Designing a nanobody against a Chitinophaga DUF1579 protein

The starting design is a 115-residue nanobody that rests all three CDR loops, and part of its framework, against a DUF1579 domain-containing protein from Chitinophaga.

Starting nanobody: QVQLVESGGALVQPGGSLRLSCAASGFTFPVLVLRWYRQAPGKEREWVAGMTSSGDEISYEDSVKGRFTISRDDARNTVYLQMNSLKPEDTAVYYCNVRGFNSYWGQGTQVTVSS

Target: MENNIQRLKVFEGIWQTKGTGRQEPVITVEGTDTYKWFPGGHFMEHWVDVKMGKEHMQALEMISYDPEKKQFFLQYWNNTGSMSAMHGTVEGNSWTFFSETERGTFTFSADGRQITGTWEQSEDGGKTWKPWMDMVLTKTA

Predicted complex (target, then binder):
Amino acid sequence: MENNIQRLKVFEGIWQTKGTGRQEPVITVEGTDTYKWFPGGHFMEHWVDVKMGKEHMQALEMISYDPEKKQFFLQYWNNTGSMSAMHGTVEGNSWTFFSETERGTFTFSADGRQITGTWEQSEDGGKTWKPWMDMVLTKTA
Amino acid sequence: QVQLVESGGALVQPGGSLRLSCAASGFTFPVLVLRWYRQAPGKEREWVAGMTSSGDEISYEDSVKGRFTISRDDARNTVYLQMNSLKPEDTAVYYCNVRGFNSYWGQGTQVTVSS
């Protein structure tokens, strides 16, 4: 139970983020993602500070673990007043974050200093998934 | 609640023109990209045209380039697709798509090009 939340330690730090959309017109993402423990060690804060195309996006995501579902739970608030939630699972060095319509699969490099991933969307309730954005995060601190 | 409603689809003769509209409402987050897709009977949905929300990047699928124009009216929160020199192979249901952090679709509007 406590060991499950501690698996988030691999994220801890500051990452330089680059993303590239797969469809025209191509959207790029550039900025930083910062992960740090909330006091007490039961939650991890994830701060997003990126530009998506010309739009500046800033967000807070709080990550917890649900032992009944054996899943991470991610709650998200951004600078436009939007809020949402996702679930997460991990196997080995690969993390999957998902909702009914969006799924991200992110894999850590062997040295833990790079994350590569892809965001996908579903139009049929999760039966099929189409990639739309590729991501690379590079640890800087 | 996010809602996209397409209109303007019709039966038209080859060489004719149509303008499709997509009225958008209910967004509480930035829109990043606006796109039109189409789906002919028995085929997969295909991308037709797109523009960034700022309007600084606009692109078209090769078969419609020079004939179709995507545009927007920010005051009316509406996206348009002007279709000129229509051909029978343009016959399809046309869908409006908005990409923010999620993707949203309208219900589609039927365009039929036939003599």
């Amino acid at each position: 139970m406590e060991n499950n939340i501690q698996r988030l330690k691999v994220f801890e730090g500051i990452w330089q983020t680059k993303g590239t959309g797969r469809q025209e017109p191509v959207i790029t993402v550039e900025g930083t993602d910062t992960y740090k423990w909330f006091p007490g060690g039961h939650f991890m804060e994830h701060w997003v500070d990126v530009k998506m195309g010309k739009e500046h996006m800033q967000a807070l995501e709080m990550i917890s673990y649900d032992p009944e579902k054996k899943q991470f739970f991610l709650q998200y608030w951004n600078n436009t007043g939007s809020m949402s939630a996702m679930h997460g699972t991990v196997e080995g060095n690969s993390w999957t974050f998902f909702s009914e319509t969006e799924r991200g699969t992110f894999t850590f490099s062997a040295d833990g200093r790079q994350i590569t991933g892809t965001w996908e969307q579903s139009e049929d309730g999760g039966k099929t998934w189409k990639p739309w954005m590729d991501m690379v995060l590079t640890k800087t601190a | 609640q996010v809602q996209l409603v397409e209109s303007g689809g019709a039966l038209v003769q080859p060489g004719g023109s149509l303008r499709l509209s997509c009225a958008a409402s209910g967004f509480t987050f930035p829109v990043l990209v606006l796109r039109w897709y189409r789906q002919a009977p028995g085929k997969e949905r295909e991308w037709v045209a797109g523009m960034t929300s700022s309007g600084d990047e606009i692109s078209y699928e090769d078969s419609v380039k020079g004939r179709f124009t995507i545009s927007r009216d920010d005051a009316r929160n509406t996206v348009y697709l002007q279709m000129n020199s229509l051909k029978p192979e343009d016959t399809a249901v046309y869908y409006c798509n908005v990409r923010g952090f999620n993707s949203y679709w309208g219900q589609g509007t039927q365009v039929t090009v036939s003599s």

Residues are numbered sequentially along each chain, not by an antibody scheme. In CDR1, R35 hydrogen-bonds to the backbone of the target's Q23–E24–P25 loop, while L32 lies against target I27, M52 and E55. In CDR2, D56 forms a salt bridge with target K54. R99 of CDR3 pairs with target E102, and framework R45 with target E123.

Every structure and outcome here is a model's prediction, not a laboratory measurement. Each trial mutates the best design so far, called the reference.

1. How does N102→T compare with the reference? Its predicted affinity matches closely. The CDR3 asparagine only grazes target T101 and E102, whereas threonine rests against that glutamate and hydrogen-bonds to it. The new bond may simply replace one to water, leaving little net benefit. The starting design remains the reference.

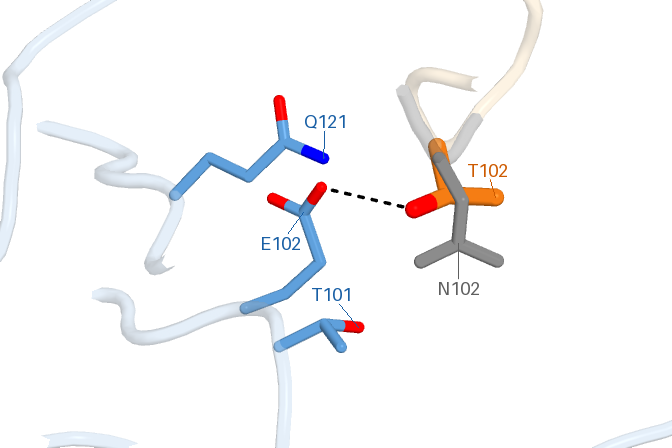
Binder N102→T beside target T101, E102 and Q121, with the old side chain gray, the new one orange and target residues blue. Each close-up shows one of several predicted models, with close polar atoms joined by dashes; the discussion ignores those that don't recur across predictions.

2. Is D56→T with F101→N a gain, a loss or a wash? A predicted wash, and neither is kept. Threonine in CDR2 gives up the salt bridge to target K54. In CDR3, phenylalanine skims target Y76, E102 and W132, and asparagine is just as loosely placed by target S82 and E102. Elsewhere, binder S54 meets target K54 and binder N102 bonds to target T101, but binder R35 loses its bond to target P25 and binder R45 nears the like charge of target K130. These changes may cancel out.

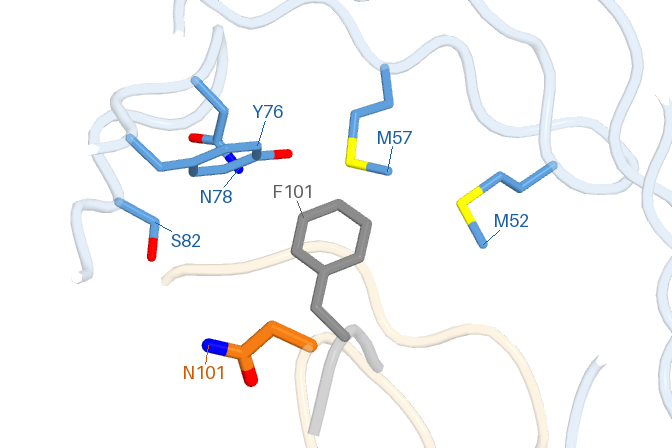
Binder F101→N with target M52, M57, Y76, N78 and S82.

3. Is it correct to say that G50→I outperforms the reference? No; it is predicted to bind far less well. This CDR2 glycine sits at the edge of contact with target P25, and with isoleucine the nanobody has no reliable placement. Glycine has no side chain, so a branched replacement may crowd the site.

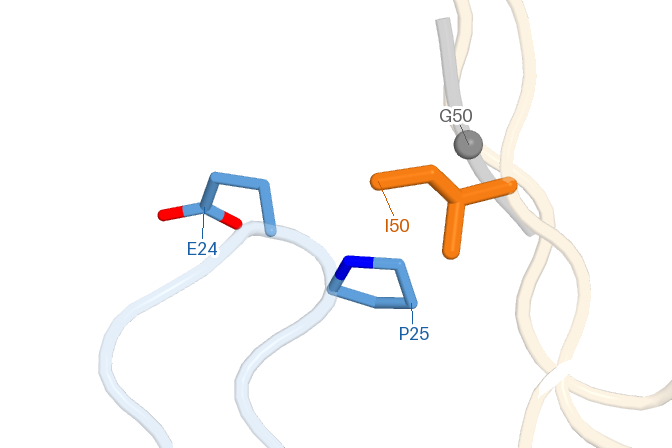
Binder G50→I beside target E24 and P25.

4. How does G50→K compare? It falls far short in predicted affinity. Lysine is flexible and could in principle pair with target E24, yet glycine's light touch on target P25 gives way to an uncertain complex. A greasy and a charged side chain both fail, which suggests a problem of space or backbone shape.

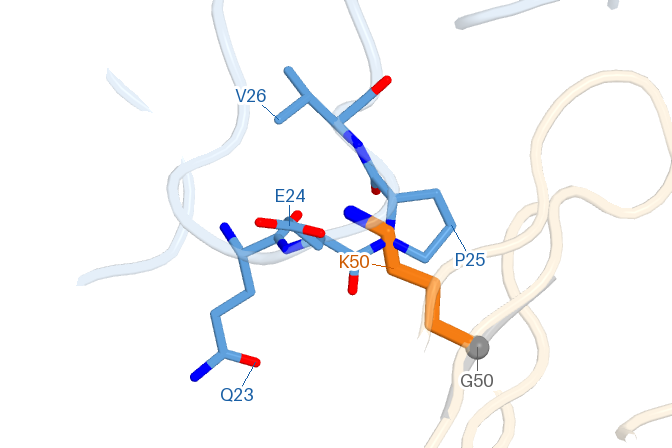
Binder G50→K, laid onto the earlier design's pose, with target Q23, E24, P25 and V26.

5. What about S59→Y: gain, loss or wash? A predicted gain, and this variant becomes the reference. The CDR2 serine contacts only target E24, while tyrosine covers P25 too. Aromatic rings stack well against proline, which plausibly explains the benefit. Binder F29, W47 and R99 also pick up contacts with target T80, Q23 and I27, respectively, although binder Y37 and W105 lose their hydrogen bonds to target Q23 and E123.

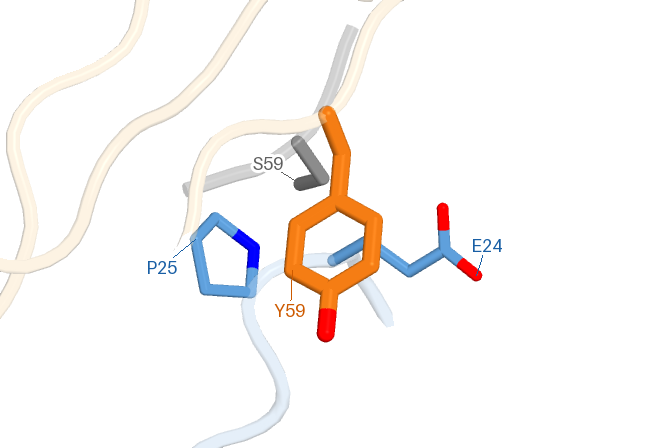
Binder S59→Y beside target E24 and P25.

6. Does R35→A with D56→T outperform the new reference? No; its modelled binding is far worse, with no dependable docking. Alanine cannot supply arginine's hydrogen bonds to the backbone of target Q23, E24 and P25, and threonine lacks the charge that pairs with target K54. Since D56→T is tolerated in trial 2, suspicion falls on losing the arginine, though neither mutation is tested alone.

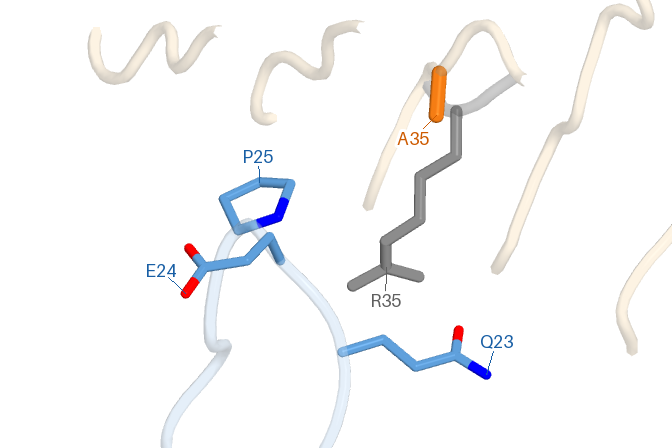
Binder R35→A with target Q23, E24 and P25.

7. Where does S103→G stand against the reference? It falls short in predicted affinity. In the reference, this CDR3 serine only brushes target Q121. Glycine makes a backbone hydrogen bond to that residue, but nearby binder F101 loses its contacts with target E55 and T80. Added flexibility may unsettle the loop and cost more than the bond returns.

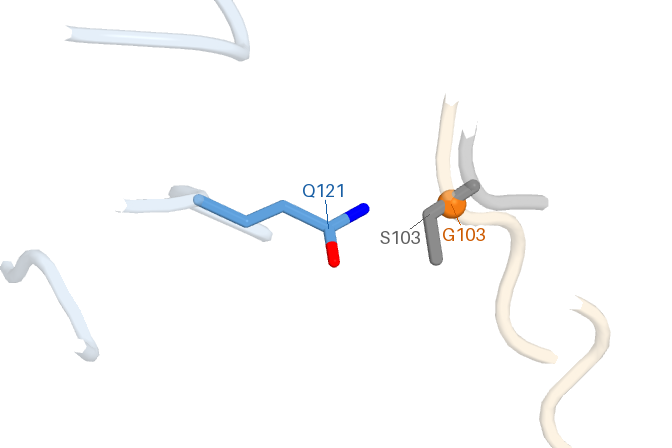
Binder S103→G beside target Q121.

8. Is E57→S a gain, a loss or a wash? A large predicted loss. Both glutamate and serine at this CDR2 position hardly reach target P25. Farther away, binder T28 and Y37 gain hydrogen bonds to target T80 and Q23, while binder R99 leaves target I27 and binder F101 leaves target E55 and T80. The local contacts do not explain so large a drop.

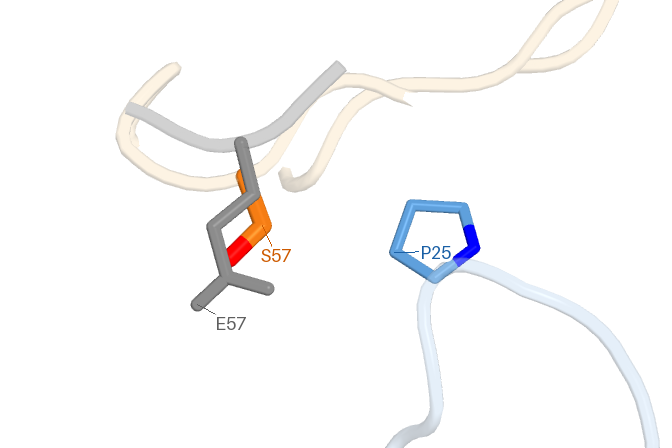
Binder E57→S beside target P25.

9. Is it fair to say that T52→S with S103→D beats the reference? No; it is predicted to do far worse, and its position on the target is unresolved. Serine lacks the methyl group of the CDR2 threonine that leans on target P25. Aspartate adds a charge where serine grazed target Q121, in a region that includes the target's acidic E102 and E123. Lost packing, repulsion or both could be responsible.

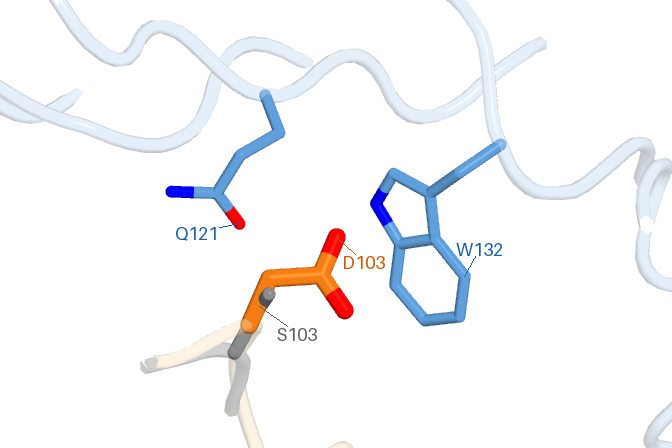
Binder S103→D, laid onto the earlier design's pose, with target Q121 and W132.

10. How does F29→W with L32→G compare? Its expected affinity falls far short, and no convincing complex emerges. In the reference's CDR1, phenylalanine rests on target T80 and leucine fits against target I27, M52 and E55. One mutation adds bulk and the other strips away a hydrophobic contact, and this trial cannot separate their effects.

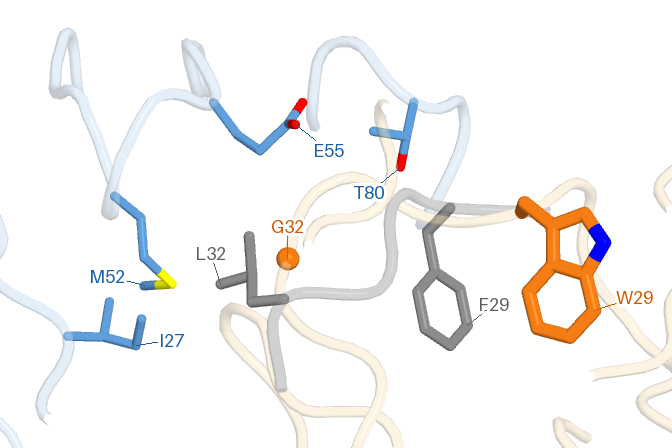
Binder L32→G and F29→W with target I27, M52, E55 and T80.

11. Gain, loss or wash for G100→D with S103→G? A large predicted loss. The original CDR3 residues lightly touch target M52 and Q121, respectively, and the variant cannot be placed with confidence. S103→G alone costs less in trial 7, so the aspartate probably adds harm, perhaps by forcing a charged side chain into a tight turn.

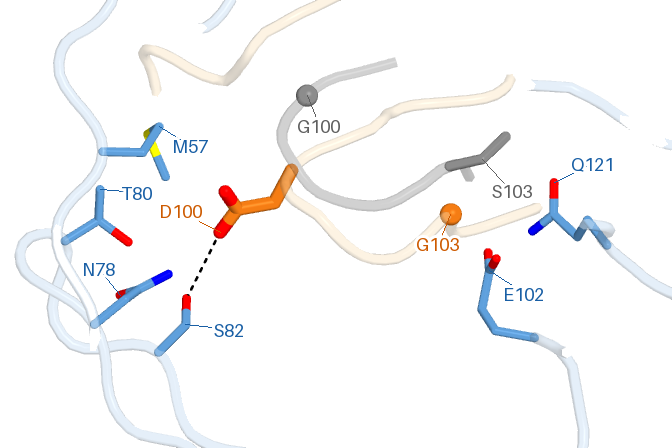
Binder G100→D and S103→G with target M57, N78, T80, S82, E102 and Q121.

12. Does G50→P outperform the reference? No; it underperforms by a wide predicted margin. Glycine's slight contact with target P25 again gives way to an uncertain placement. Proline adds bulk and restricts the backbone. Together with isoleucine and lysine, it suggests that this position depends on glycine's small size or conformational freedom.

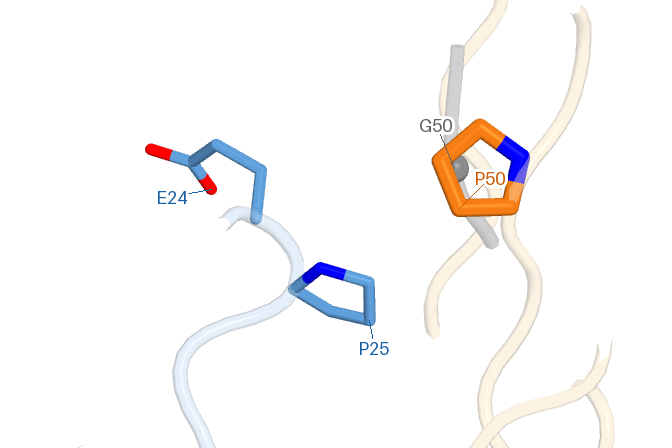
Binder G50→P beside target E24 and P25.

13. How does T28→Y with G100→D measure up? It falls far below the reference in computed binding, with no trustworthy arrangement on the target. The CDR1 threonine only skims target T80, as the CDR3 glycine does target M52, so little direct contact is at stake. Both variants carrying G100→D fare very poorly, but the bulky tyrosine may contribute here.

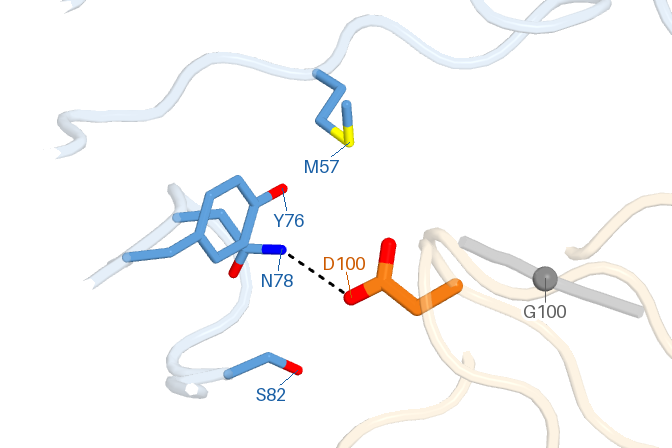
Binder G100→D with target M57, Y76, N78 and S82.

14. Is F29→W alone a gain, a loss or a wash? A large predicted loss. Phenylalanine lies against target T80, whereas tryptophan leaves the docking uncertain, possibly because its larger ring distorts CDR1. This mutation is enough to account for trial 10, so the cost of L32→G remains unknown.

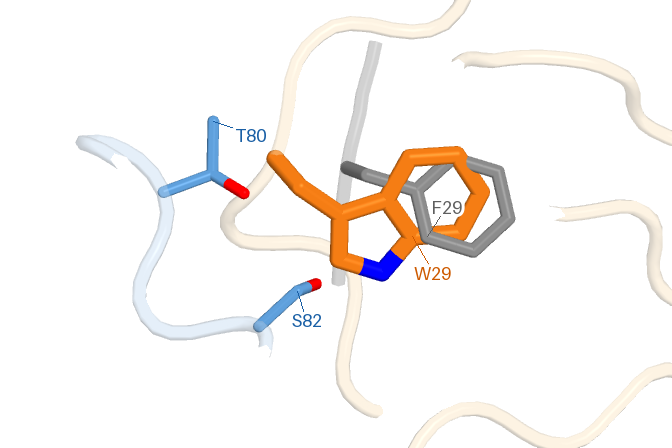
Binder F29→W beside target T80 and S82.

15. Is it correct to say that S54→D with F101→L outperforms the reference? Yes; it is predicted to bind better, and both mutations are kept. In CDR2, a serine that hardly reaches target K54 becomes an aspartate that salt-bridges to it, alongside binder D56. In CDR3, the reference's phenylalanine spans target M52, E55, M57 and T80, while leucine keeps only the two methionines, which suit an aliphatic side chain. Binder W105 also regains its hydrogen bond to target E123. Either mutation, or both, could supply the gain.

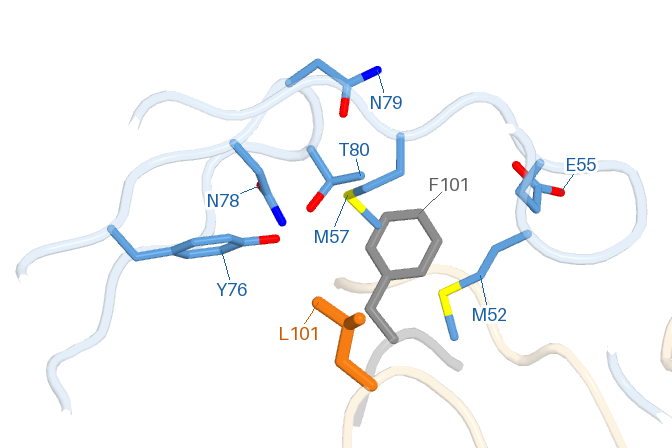
Binder F101→L with target M52, E55, M57, Y76, N78, N79 and T80.

The best design overall carries S54→D, S59→Y and F101→L. It is predicted to bind better than the start, and its interface is modelled with confidence.

Final nanobody: QVQLVESGGALVQPGGSLRLSCAASGFTFPVLVLRWYRQAPGKEREWVAGMTSDGDEIYYEDSVKGRFTISRDDARNTVYLQMNSLKPEDTAVYYCNVRGLNSYWGQGTQVTVSS

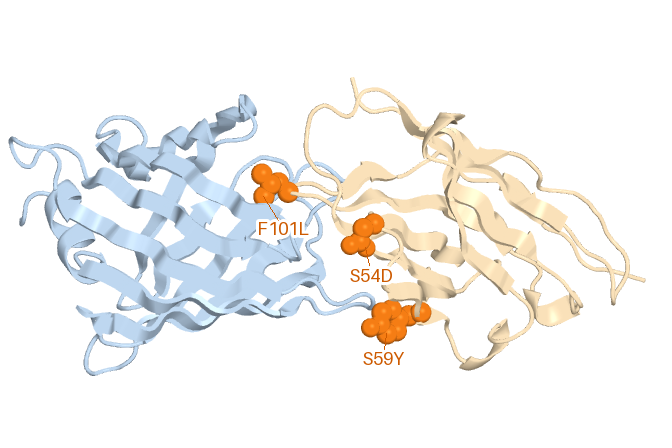
The whole final complex, with the target pale blue, the binder pale orange and the side chains from S54→D, S59→Y and F101→L as orange spheres.

The predictions favor a binder that encloses the target's Q23–E24–P25 loop. Binder R35 and W47 donate hydrogen bonds to its backbone, while binder V33, T52 and an aromatic Y59 gather around the proline. They also favor hydrophobic side chains, binder L32 and L101, over the target's I27, M52 and M57 patch, with binder P30 against target E55 and T80.

Complementary charges complete the modelled interface. Binder D54 and D56 face target K54, binder R99 pairs with target E102 while resting on target W132, and binder R45 meets target E123 with help from binder W105. Many of these contacts are never tested individually, and the tyrosine at binder position 59 is the only isolated improvement.

The predictions argue against replacing binder G50, enlarging F29 to tryptophan, putting aspartate at position 100, or trimming E57 to serine or S103 to glycine. Most of these binder residues make little contact with the target, yet the favored designs keep them, probably because they help position the side chains that do.